Substitutions in a minibinder against a putative viral transglycosylase

The starting design is a helical minibinder of 70 residues that lays its second and fourth helices against the target, a putative transglycosylase from a viral metagenome.

Target sequence, possibly a single domain: MLLTKRQKIIQAKIKKVAKLFDIDPQWAVAIAMTESSLGEKQLSPTGCRGVFQMSSIAMKDLLQEMEKQDDDLIDIACGVGFLRLLLRRWKTVDEATLRFCNPKDRDFYLKRVQNYMESLNKGE

Starting design: MLISEYLSEEEGDKIDDELIDAVFDLKDKGASAKEIKKEMKKIVEKYVDNPKVAKFVYKFTVNMFSRAIR

A model of the two together, with the target as the first chain:
């Protein structure tokens, strides 16, 4: 998988946070690739921004409470934290993936995440 | 402010487990995002006495669930 310099930076941050939360780093990166191509999609149709497409208003409120935190780090922490909750509740990566968001085509979304995970596991 | 200074890992897990069950139950019943957020706030306030900590935990929780509840 060919990643830009910025995508590699975001990937590294995701892997670090995933290890902290005891979440498979490949899964967390695959979710982020599916949601935002690791930050390459700066604007979404819903007006959400960032790696996991979180609300810009909610992000601003969070930053006010946490002082000057890294915006990418906050988005990553929220996304990986949610993956941890989903995995604990639903027990498998596939079932957790299906509940991360509300895609129009759940089977397609799941397959995209699985394909990214396979690519990441093959190394390149 | 570090939430870990006010909540143990066990307390955080208990809050999170109640939140995820309530959110997905309400979602399955067709509740609106507004209704779900109201229940999330109620659950957080049940476990967190300090109003400043509760407000922060609630906002972080809304962010975590944002993709699933809209």
């Amino acid at each position: 998988m060919l990643l830009t310099k910025r995508q590699k930076i975001i990937q590294a941050k995701i892997k670090k946070v995933a290890k902290l939360f005891d979440i498979d780093p490949q899964w967390a990166v695959a979710i982020a690739m599916t949601e935002s191509s690791l930050g390459e999609k700066q604007l979404s149709p819903t007006g959400c921004r960032g790696v996991f497409q979180m609300s810009s208003i909610a992000m601003k409120d969070l930053l006010q409470e946490m002082e000057k935190q890294d915006d990418d780090l906050i988005d990553i922490a929220c996304g990986v934290g949610f993956l941890r909750l989903l995995l604990r509740r639903w027990k498998t990566v596939d079932e957790a993936t299906l509940r991360f968001c509300n895609p129009k085509d759940r089977d397609f979304y799941l397959k995209r995440v699985q394909n990214y995970m396979e690519s990441l596991n093959k190394g390149e | 402010m570090l939430i870990s200074e006010y909540l143990s890992e066990e307390e955080g897990d208990k809050i999170d487990d109640e939140l995820i069950d309530a959110v997905f139950d309400l979602k399955d019943k067709g509740a609106s995002a507004k209704e779900i957020k109201k229940e999330m706030k109620k659950i957080v306030e049940k476990y967190v006495d300090n109003p400043k900590v509760a407000k922060f935990v609630y906002k972080f929780t809304v962010n975590m669930f944002s993709r699933a509840i809209r």

On binder helix 2, Glu9, Asp13, Asp17 and Asp21 form salt bridges along a row of target arginines, Arg84, Arg88 and Arg89. Binder Ile20 and Phe24, with Phe56, Phe60, Met64 and Phe65 from helix 4, cover a largely nonpolar target surface that includes Leu62, Cys78, Phe82, Leu85 and Leu86. In the binder's closing loop, Arg67 pairs with target Glu35.

All structures and binding effects here are predicted by computer, not measured in a laboratory. Each step alters the running best, initially the starting design, and is compared with it.

1. Q: What do the binder substitutions p.Phe24Pro, p.Asn63Phe and p.Met64Ile do together? A: Predicted binding is much weaker, and no reliable pose emerges. The original residues touch target Phe82, Trp90, Met54 and Cys78, among others. Proline may disrupt helix 2, and the new shapes on helix 4 may fit poorly, but their effects cannot be separated.

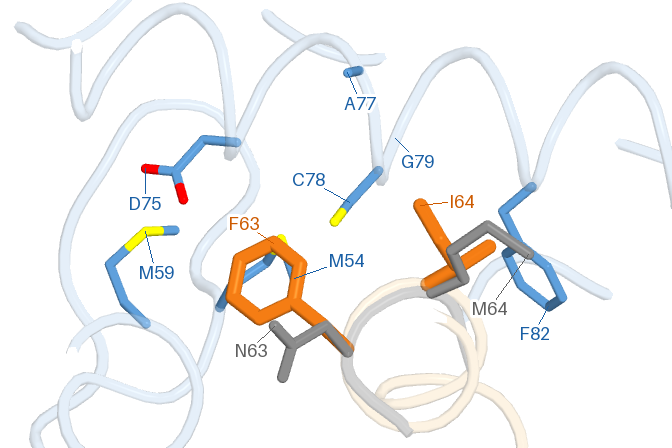
Binder p.Asn63Phe and p.Met64Ile are laid onto the earlier pose, with old side chains gray, new ones orange and target residues, including Met54, Cys78 and Phe82, blue. In every panel, a dashed line is a polar contact in that particular model; the text goes by what most predictions agree on, which may be fewer bonds.

2. Q: How does p.Asp13Met, on helix 2, fare? A: It weakens predicted binding. Aspartate forms salt bridges with target Arg84 and Arg88, whereas uncharged methionine only grazes Arg88. The binder also shifts and loses its hydrogen bonds to target Asn102, suggesting that the charge pairing helps hold it in place.

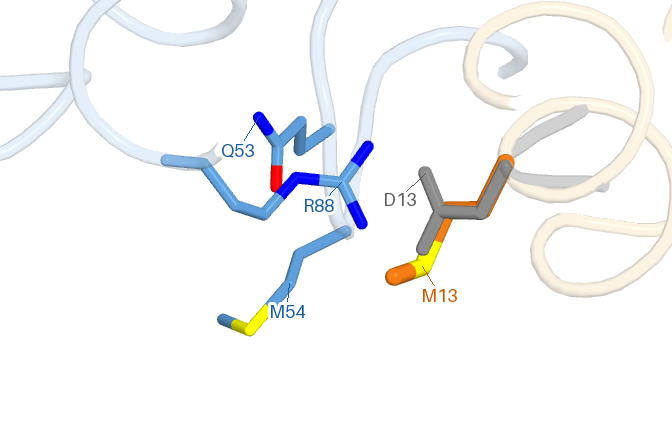
Binder p.Asp13Met appears with target Gln53, Met54 and Arg88, the old binder overlaid on the new pose.

3. Q: What follows from p.Glu9Asn, p.Asp17Asn and p.Arg67Leu? A: Predicted binding is weaker, and the binder's placement becomes uncertain. The replaced residues pair with target Arg84, Arg88 and Glu35, respectively. Removing their charges is a plausible cause, though no single substitution can be blamed.

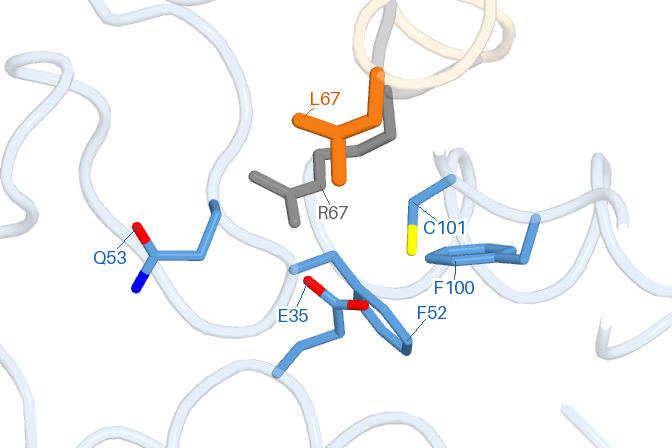
Binder p.Arg67Leu is laid onto the earlier pose near target Glu35, Gln53 and Phe100.

4. Q: What is the effect of p.Lys55Arg, on helix 4? A: Predicted binding is about the same, so lysine stays. It only brushes target Glu65 in this design, and arginine, also positively charged, finds no lasting partner. Binder Asn63 loses contact with target Met54 at no evident cost.

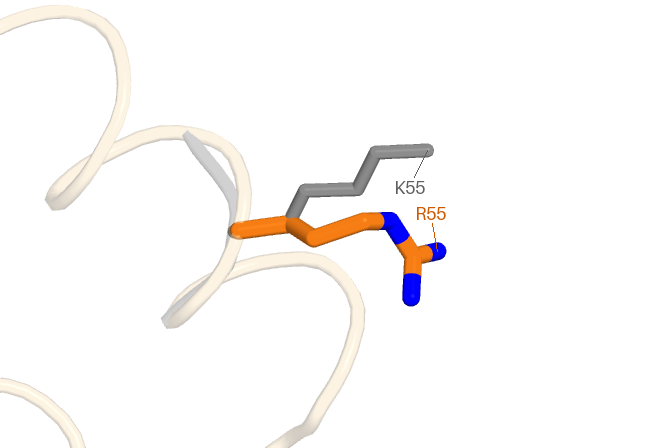
Binder p.Lys55Arg is shown with the old binder overlaid on the new pose and no target residue near enough to draw.

5. Q: What happens with p.Phe24Tyr, p.Lys27Phe and p.Phe65Leu? A: The combination gives much weaker predicted binding and no dependable pose. Beforehand, both binder phenylalanines rest against target Phe82, and binder Lys27 hydrogen-bonds to target Asn102. Reshaping that packing while removing a hydrogen-bond donor may be too disruptive.

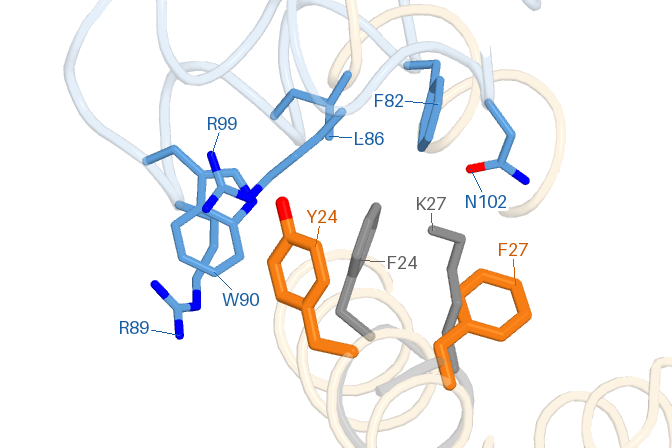
Binder p.Phe24Tyr and p.Lys27Phe are laid onto the earlier pose beside target Phe82, Trp90 and Asn102.

6. Q: What does p.Asn63Ser do on helix 4? A: It leaves predicted binding essentially unchanged and is not kept. Asparagine contacts target Met54 and Ala58 and hydrogen-bonds to the Ala58 backbone. The smaller serine merely skims those residues and target Leu62 and Cys78, so that bond seems to bring little net benefit.

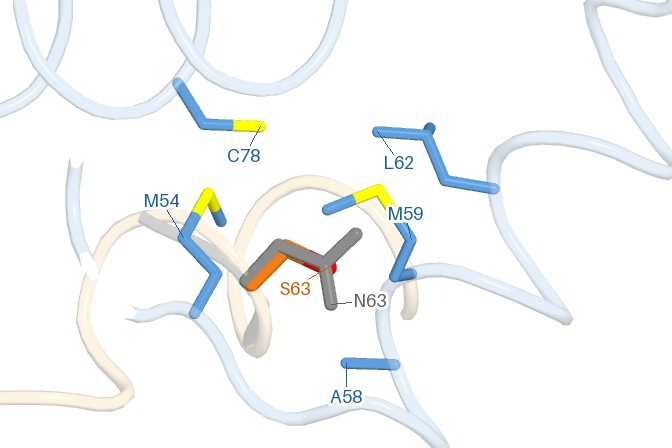
Binder p.Asn63Ser is shown among target Met54, Ala58, Met59, Leu62 and Cys78.

7. Q: How do p.Asp17Ala, p.Arg67Asn and p.Arg70Asp fare together? A: Predicted binding weakens, with no trustworthy pose to inspect. The substitutions remove the charges that pair with target Arg88 and Glu35, which may account for the loss. Binder Arg70 bonds to target Asn102 through its backbone, so its charge reversal is harder to interpret.

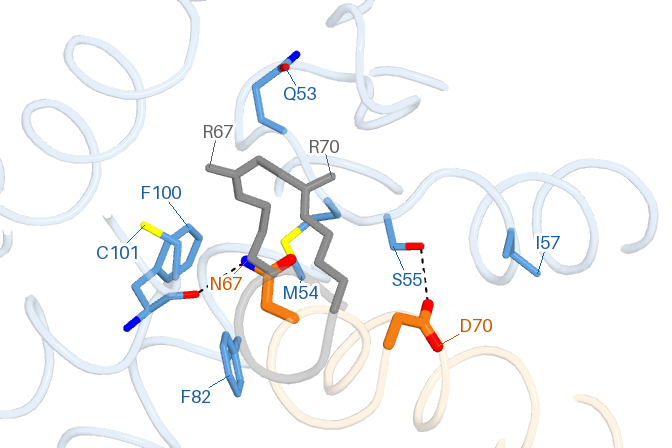
Binder p.Arg67Asn and p.Arg70Asp appear near target Gln53, Ser55, Phe100 and Cys101.

8. Q: What comes of p.Ala68Phe, in the closing loop? A: Predicted binding is weaker. Alanine sits against target Phe82 while its backbone hydrogen-bonds to target Asn102. A phenyl ring may be too bulky here, although the variant cannot be placed well enough to confirm a clash.

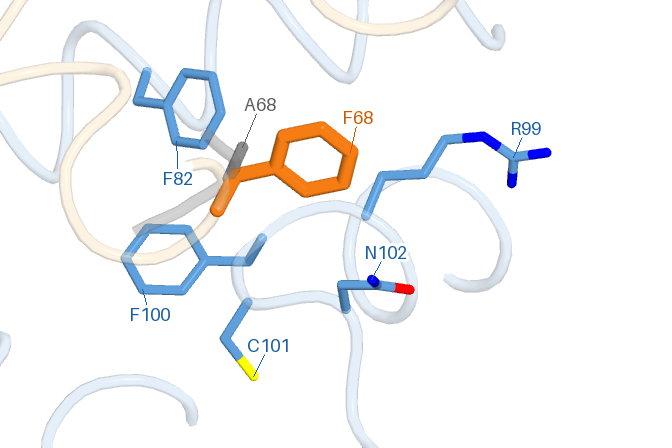
Binder p.Ala68Phe is shown with target Phe82, Cys101 and Asn102.

9. Q: What do p.Tyr6Phe, p.Arg67Lys and p.Arg70Gln do? A: Predicted binding holds about level, and none is carried forward. Binder position 6, on helix 1, makes no lasting target contact either way. Binder Lys67 preserves the salt bridge to target Glu35 and bonds to the target Gln53 backbone, suggesting that either positive side chain can serve. Binder Gln70 loses the backbone bond to target Asn102, while binder Ser66 gains a hydrogen bond to target Ser55.

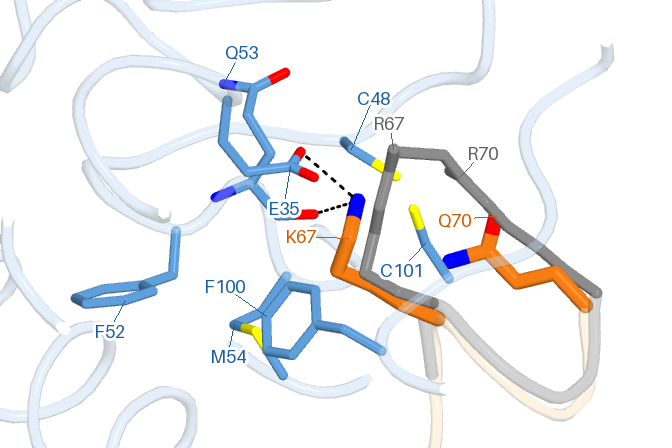
Binder p.Arg67Lys and p.Arg70Gln appear with target Glu35, Cys48, Gln53 and Phe100.

10. Q: How does the design respond to p.Phe24Asn? A: Its predicted binding is far weaker, and its pose is unresolved. The original ring on helix 2 lies against target Phe82, Leu86, Trp90 and Arg99. Small, polar asparagine probably cannot cover this broad, mostly nonpolar patch.

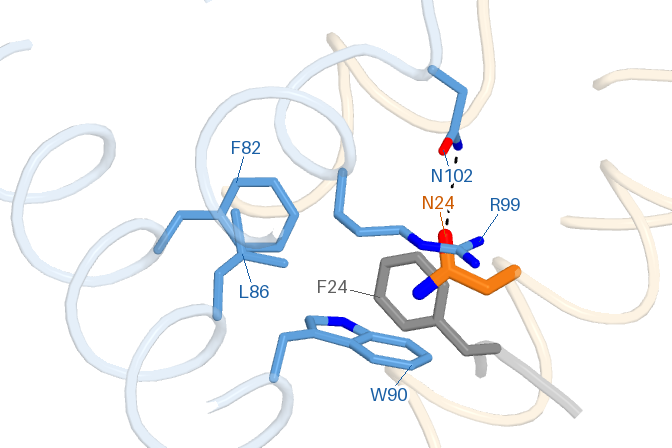
Binder p.Phe24Asn is shown beside target Phe82, Leu86, Trp90 and Arg99.

11. Q: What is the effect of p.Asn63Val? A: Predicted binding is much stronger, and this becomes the running best. Valine gives up the hydrogen bond to target Ala58 but still packs against target Met54 and Ala58, adding Met59, Leu62 and Cys78. Nearby, binder Lys59 reaches target Leu62, and binder Ser66 bonds to the target Ser55 backbone. A compact hydrophobic side chain appears to suit this nonpolar pocket better than asparagine or serine.

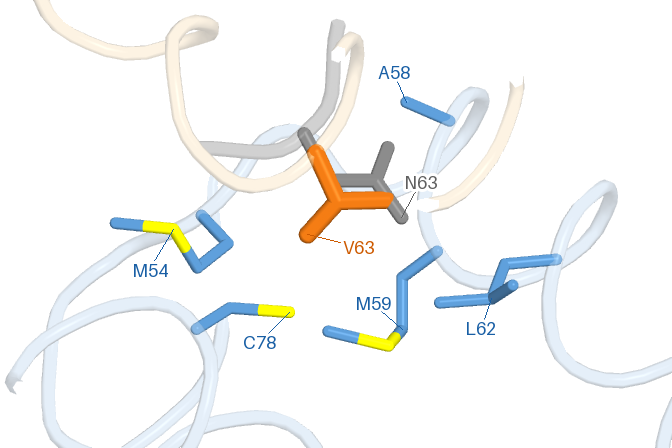
Binder p.Asn63Val is shown among target Met54, Ala58, Met59, Leu62 and Cys78.

12. Q: What does p.Phe24Tyr do by itself? A: There is no real change in predicted binding, so phenylalanine stays. Tyrosine retains target Leu86, Trp90 and Arg99, trading contact with target Phe82 for a hydrogen bond to the Arg99 backbone. Binder Lys27 and Ala68 lose their bonds to target Asn102, so gains and losses may cancel.

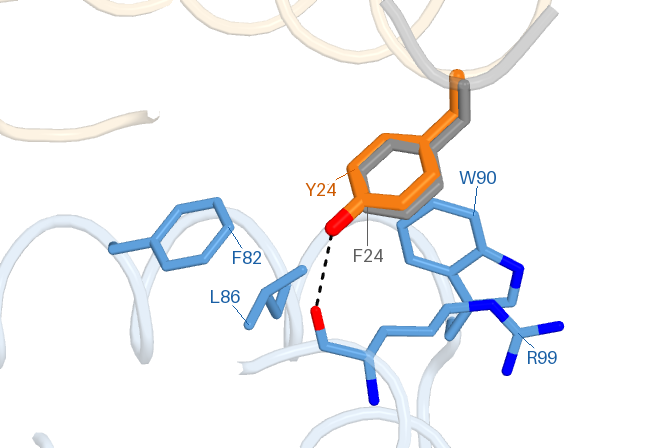
Binder p.Phe24Tyr appears with target Phe82, Leu86, Trp90 and Arg99.

13. Q: What follows from p.Lys55Tyr? A: Predicted binding becomes much weaker. In the running best, binder Lys55 now forms a salt bridge with target Glu65. Tyrosine touches that glutamate but cannot complement its charge, and binder Lys59 loses contact with target Leu62. Together with the earlier tolerance of arginine, this suggests that positive charge matters here.

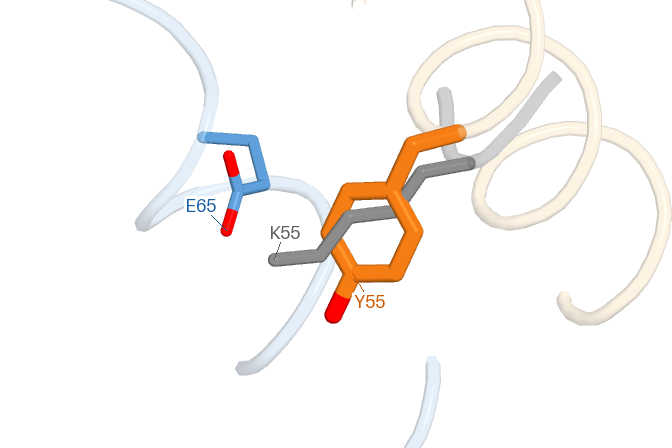
Binder p.Lys55Tyr is shown next to target Glu65.

14. Q: What happens with p.Asp13Gln, p.Phe24Asp and p.Arg70Gln? A: Together they make predicted binding much weaker. Binder Gln13 touches target Arg88 without the former salt bridges, and binder Gln70 loses the bonds to target Thr46 and Asn102. Binder Asp24 replaces the aromatic packing with a salt bridge to target Arg99, which apparently cannot offset the combined losses.

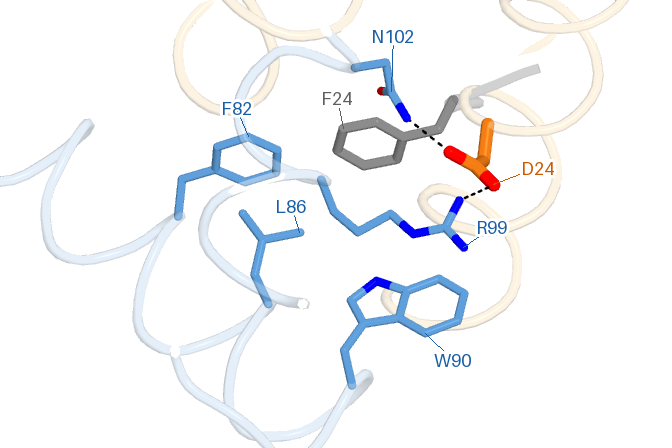
Binder p.Phe24Asp appears with target Phe82, Leu86, Trp90 and Arg99.

15. Q: How does p.Ile20Thr, on helix 2, fare? A: Predicted binding is stronger, and threonine joins binder Val63 in the running best. Isoleucine contacts target Leu85, Leu86, Arg89 and Trp90, while the smaller, more polar threonine keeps only Arg89. Binder Asp16 gains a salt bridge to target Arg84 and binder Phe60 reaches target Ala77, but contacts with target Arg99, Cys101 and Asn102 are lost. These exchanges do not clearly explain the improvement.

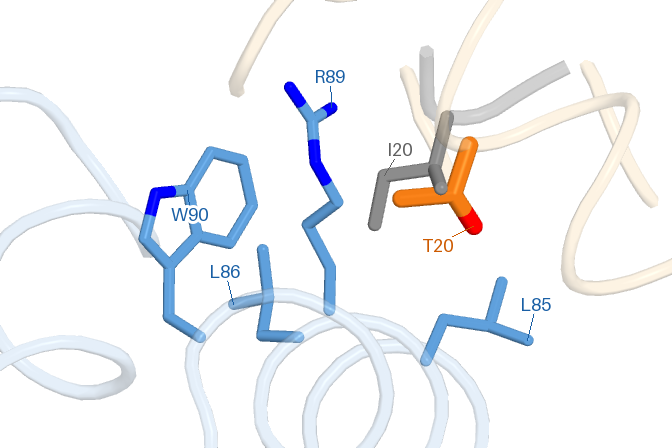
Binder p.Ile20Thr is shown with target Leu85, Leu86, Arg89 and Trp90.

16. Q: What comes of p.Asp13Phe? A: The result is much weaker predicted binding. The ring leans on target Arg88, but the salt bridges to that residue and target Arg84 disappear. Packing seems a poor replacement for charge here, even with a new contact between binder Phe56 and target Glu65.

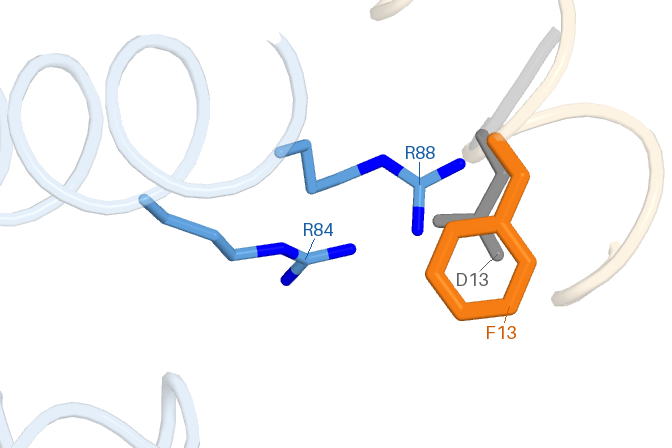
Binder p.Asp13Phe appears beside target Arg84 and Arg88.

17. Q: What does p.Asp13Glu do? A: It gives weaker predicted binding. Glutamate keeps the negative charge and touches target Arg88, yet forms neither of aspartate's salt bridges. Binder packing against target Glu65 and Ala77 also lessens. The extra methylene probably misplaces the carboxylate, making length important as well as charge.

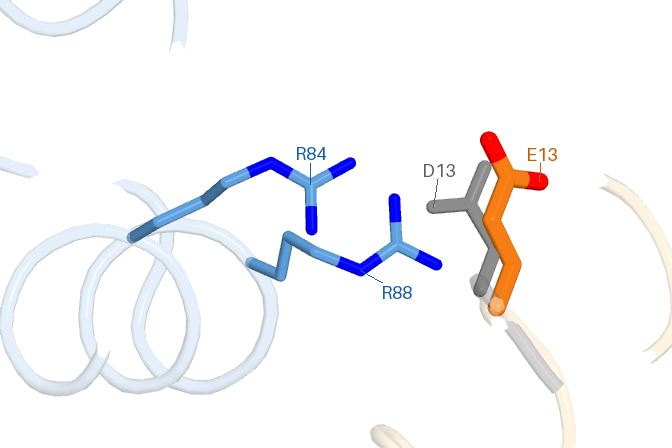
Binder p.Asp13Glu is shown beside target Arg84 and Arg88.

18. Q: How do p.Asp16Gly, p.Phe24Tyr and p.Ala68Val fare together? A: Predicted binding strengthens, and all three enter the running best. Binder Gly16, on helix 2, gives up the salt bridge to target Arg84, which binder Glu9 picks up. Binder Tyr24 exchanges target Phe82 for packing and a backbone hydrogen bond at target Arg99. Binder Val68 rests on target Cys101, whereas alanine only grazes target Phe82. Binder Met1 and Leu2 also reach target Leu73 and Ile74. No substitution can take sole credit, and tyrosine alone is neutral in step 12.

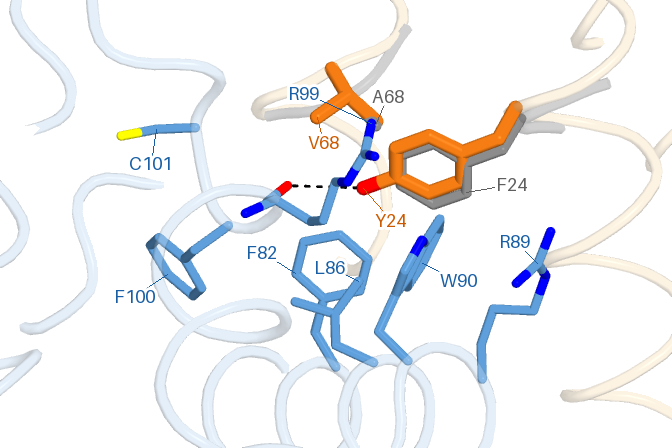
Binder p.Phe24Tyr and p.Ala68Val appear with target Phe82, Trp90, Arg99 and Cys101.

19. Q: What follows from p.Gly16Leu, p.Lys55His and p.Val63Phe? A: Predicted binding is far weaker, with no convincing pose, and the set is dropped. Mostly uncharged histidine may forfeit the salt bridge to target Glu65, phenylalanine may overfill valine's pocket, and leucine adds bulk near target Leu85. Their separate contributions are unknown.

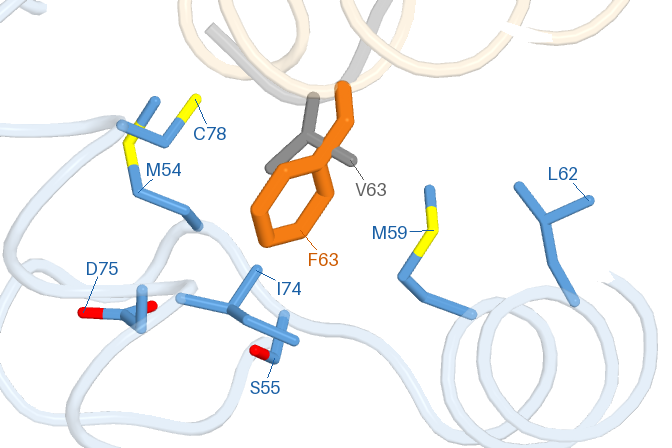
Binder p.Val63Phe is shown among target Met54, Met59, Leu62 and Cys78.

The best design overall comes from step 18 and carries p.Asp16Gly, p.Ile20Thr, p.Phe24Tyr, p.Asn63Val and p.Ala68Val. Its interface is modelled with confidence, and its predicted binding is much stronger than that of the starting design.

Final design: MLISEYLSEEEGDKIGDELTDAVYDLKDKGASAKEIKKEMKKIVEKYVDNPKVAKFVYKFTVVMFSRVIR

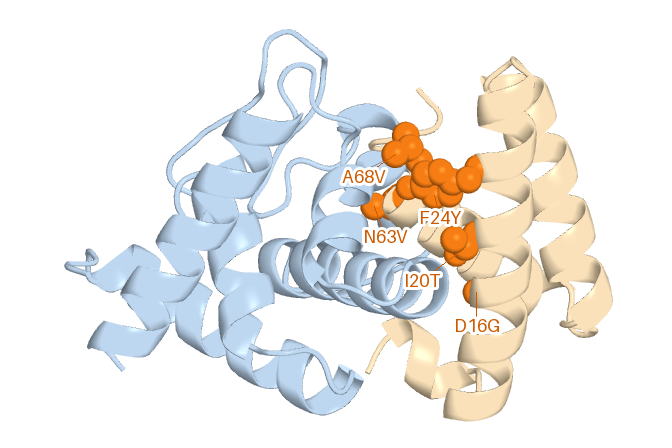
The whole final complex shows the target in pale blue and the binder in pale orange, with side chains that differ from the start as orange spheres.

Against this target, the predictions favor a hydrophobic center bordered by matched charges. Binder position 63 does best with compact, nonpolar valine, set among target Met54, Ala58, Met59, Leu62 and Cys78. Binder position 24 suits an aromatic ring, phenylalanine or tyrosine, against target Leu86 and Trp90. Binder Phe56, Phe60, Met64 and Phe65 complete the center, though none is tested alone.

At the edges, the predictions favor aspartate specifically at binder position 13, facing target Arg84 and Arg88, and positive side chains at binder positions 55 and 67, facing target Glu65 and Glu35. Binder Glu9, Asp17 and Asp21 continue the pairing along the target's arginines. Threonine is preferred to isoleucine at binder position 20, while binder Gly16 and Val68 are supported only as part of a combination.

The predictions argue against small polar residues at binder position 24, replacing binder Asp13 even with glutamate, and stripping away the charges that pair with the target. They also disfavor phenylalanine at binder position 68 and possibly at 63, where it appears only alongside other substitutions.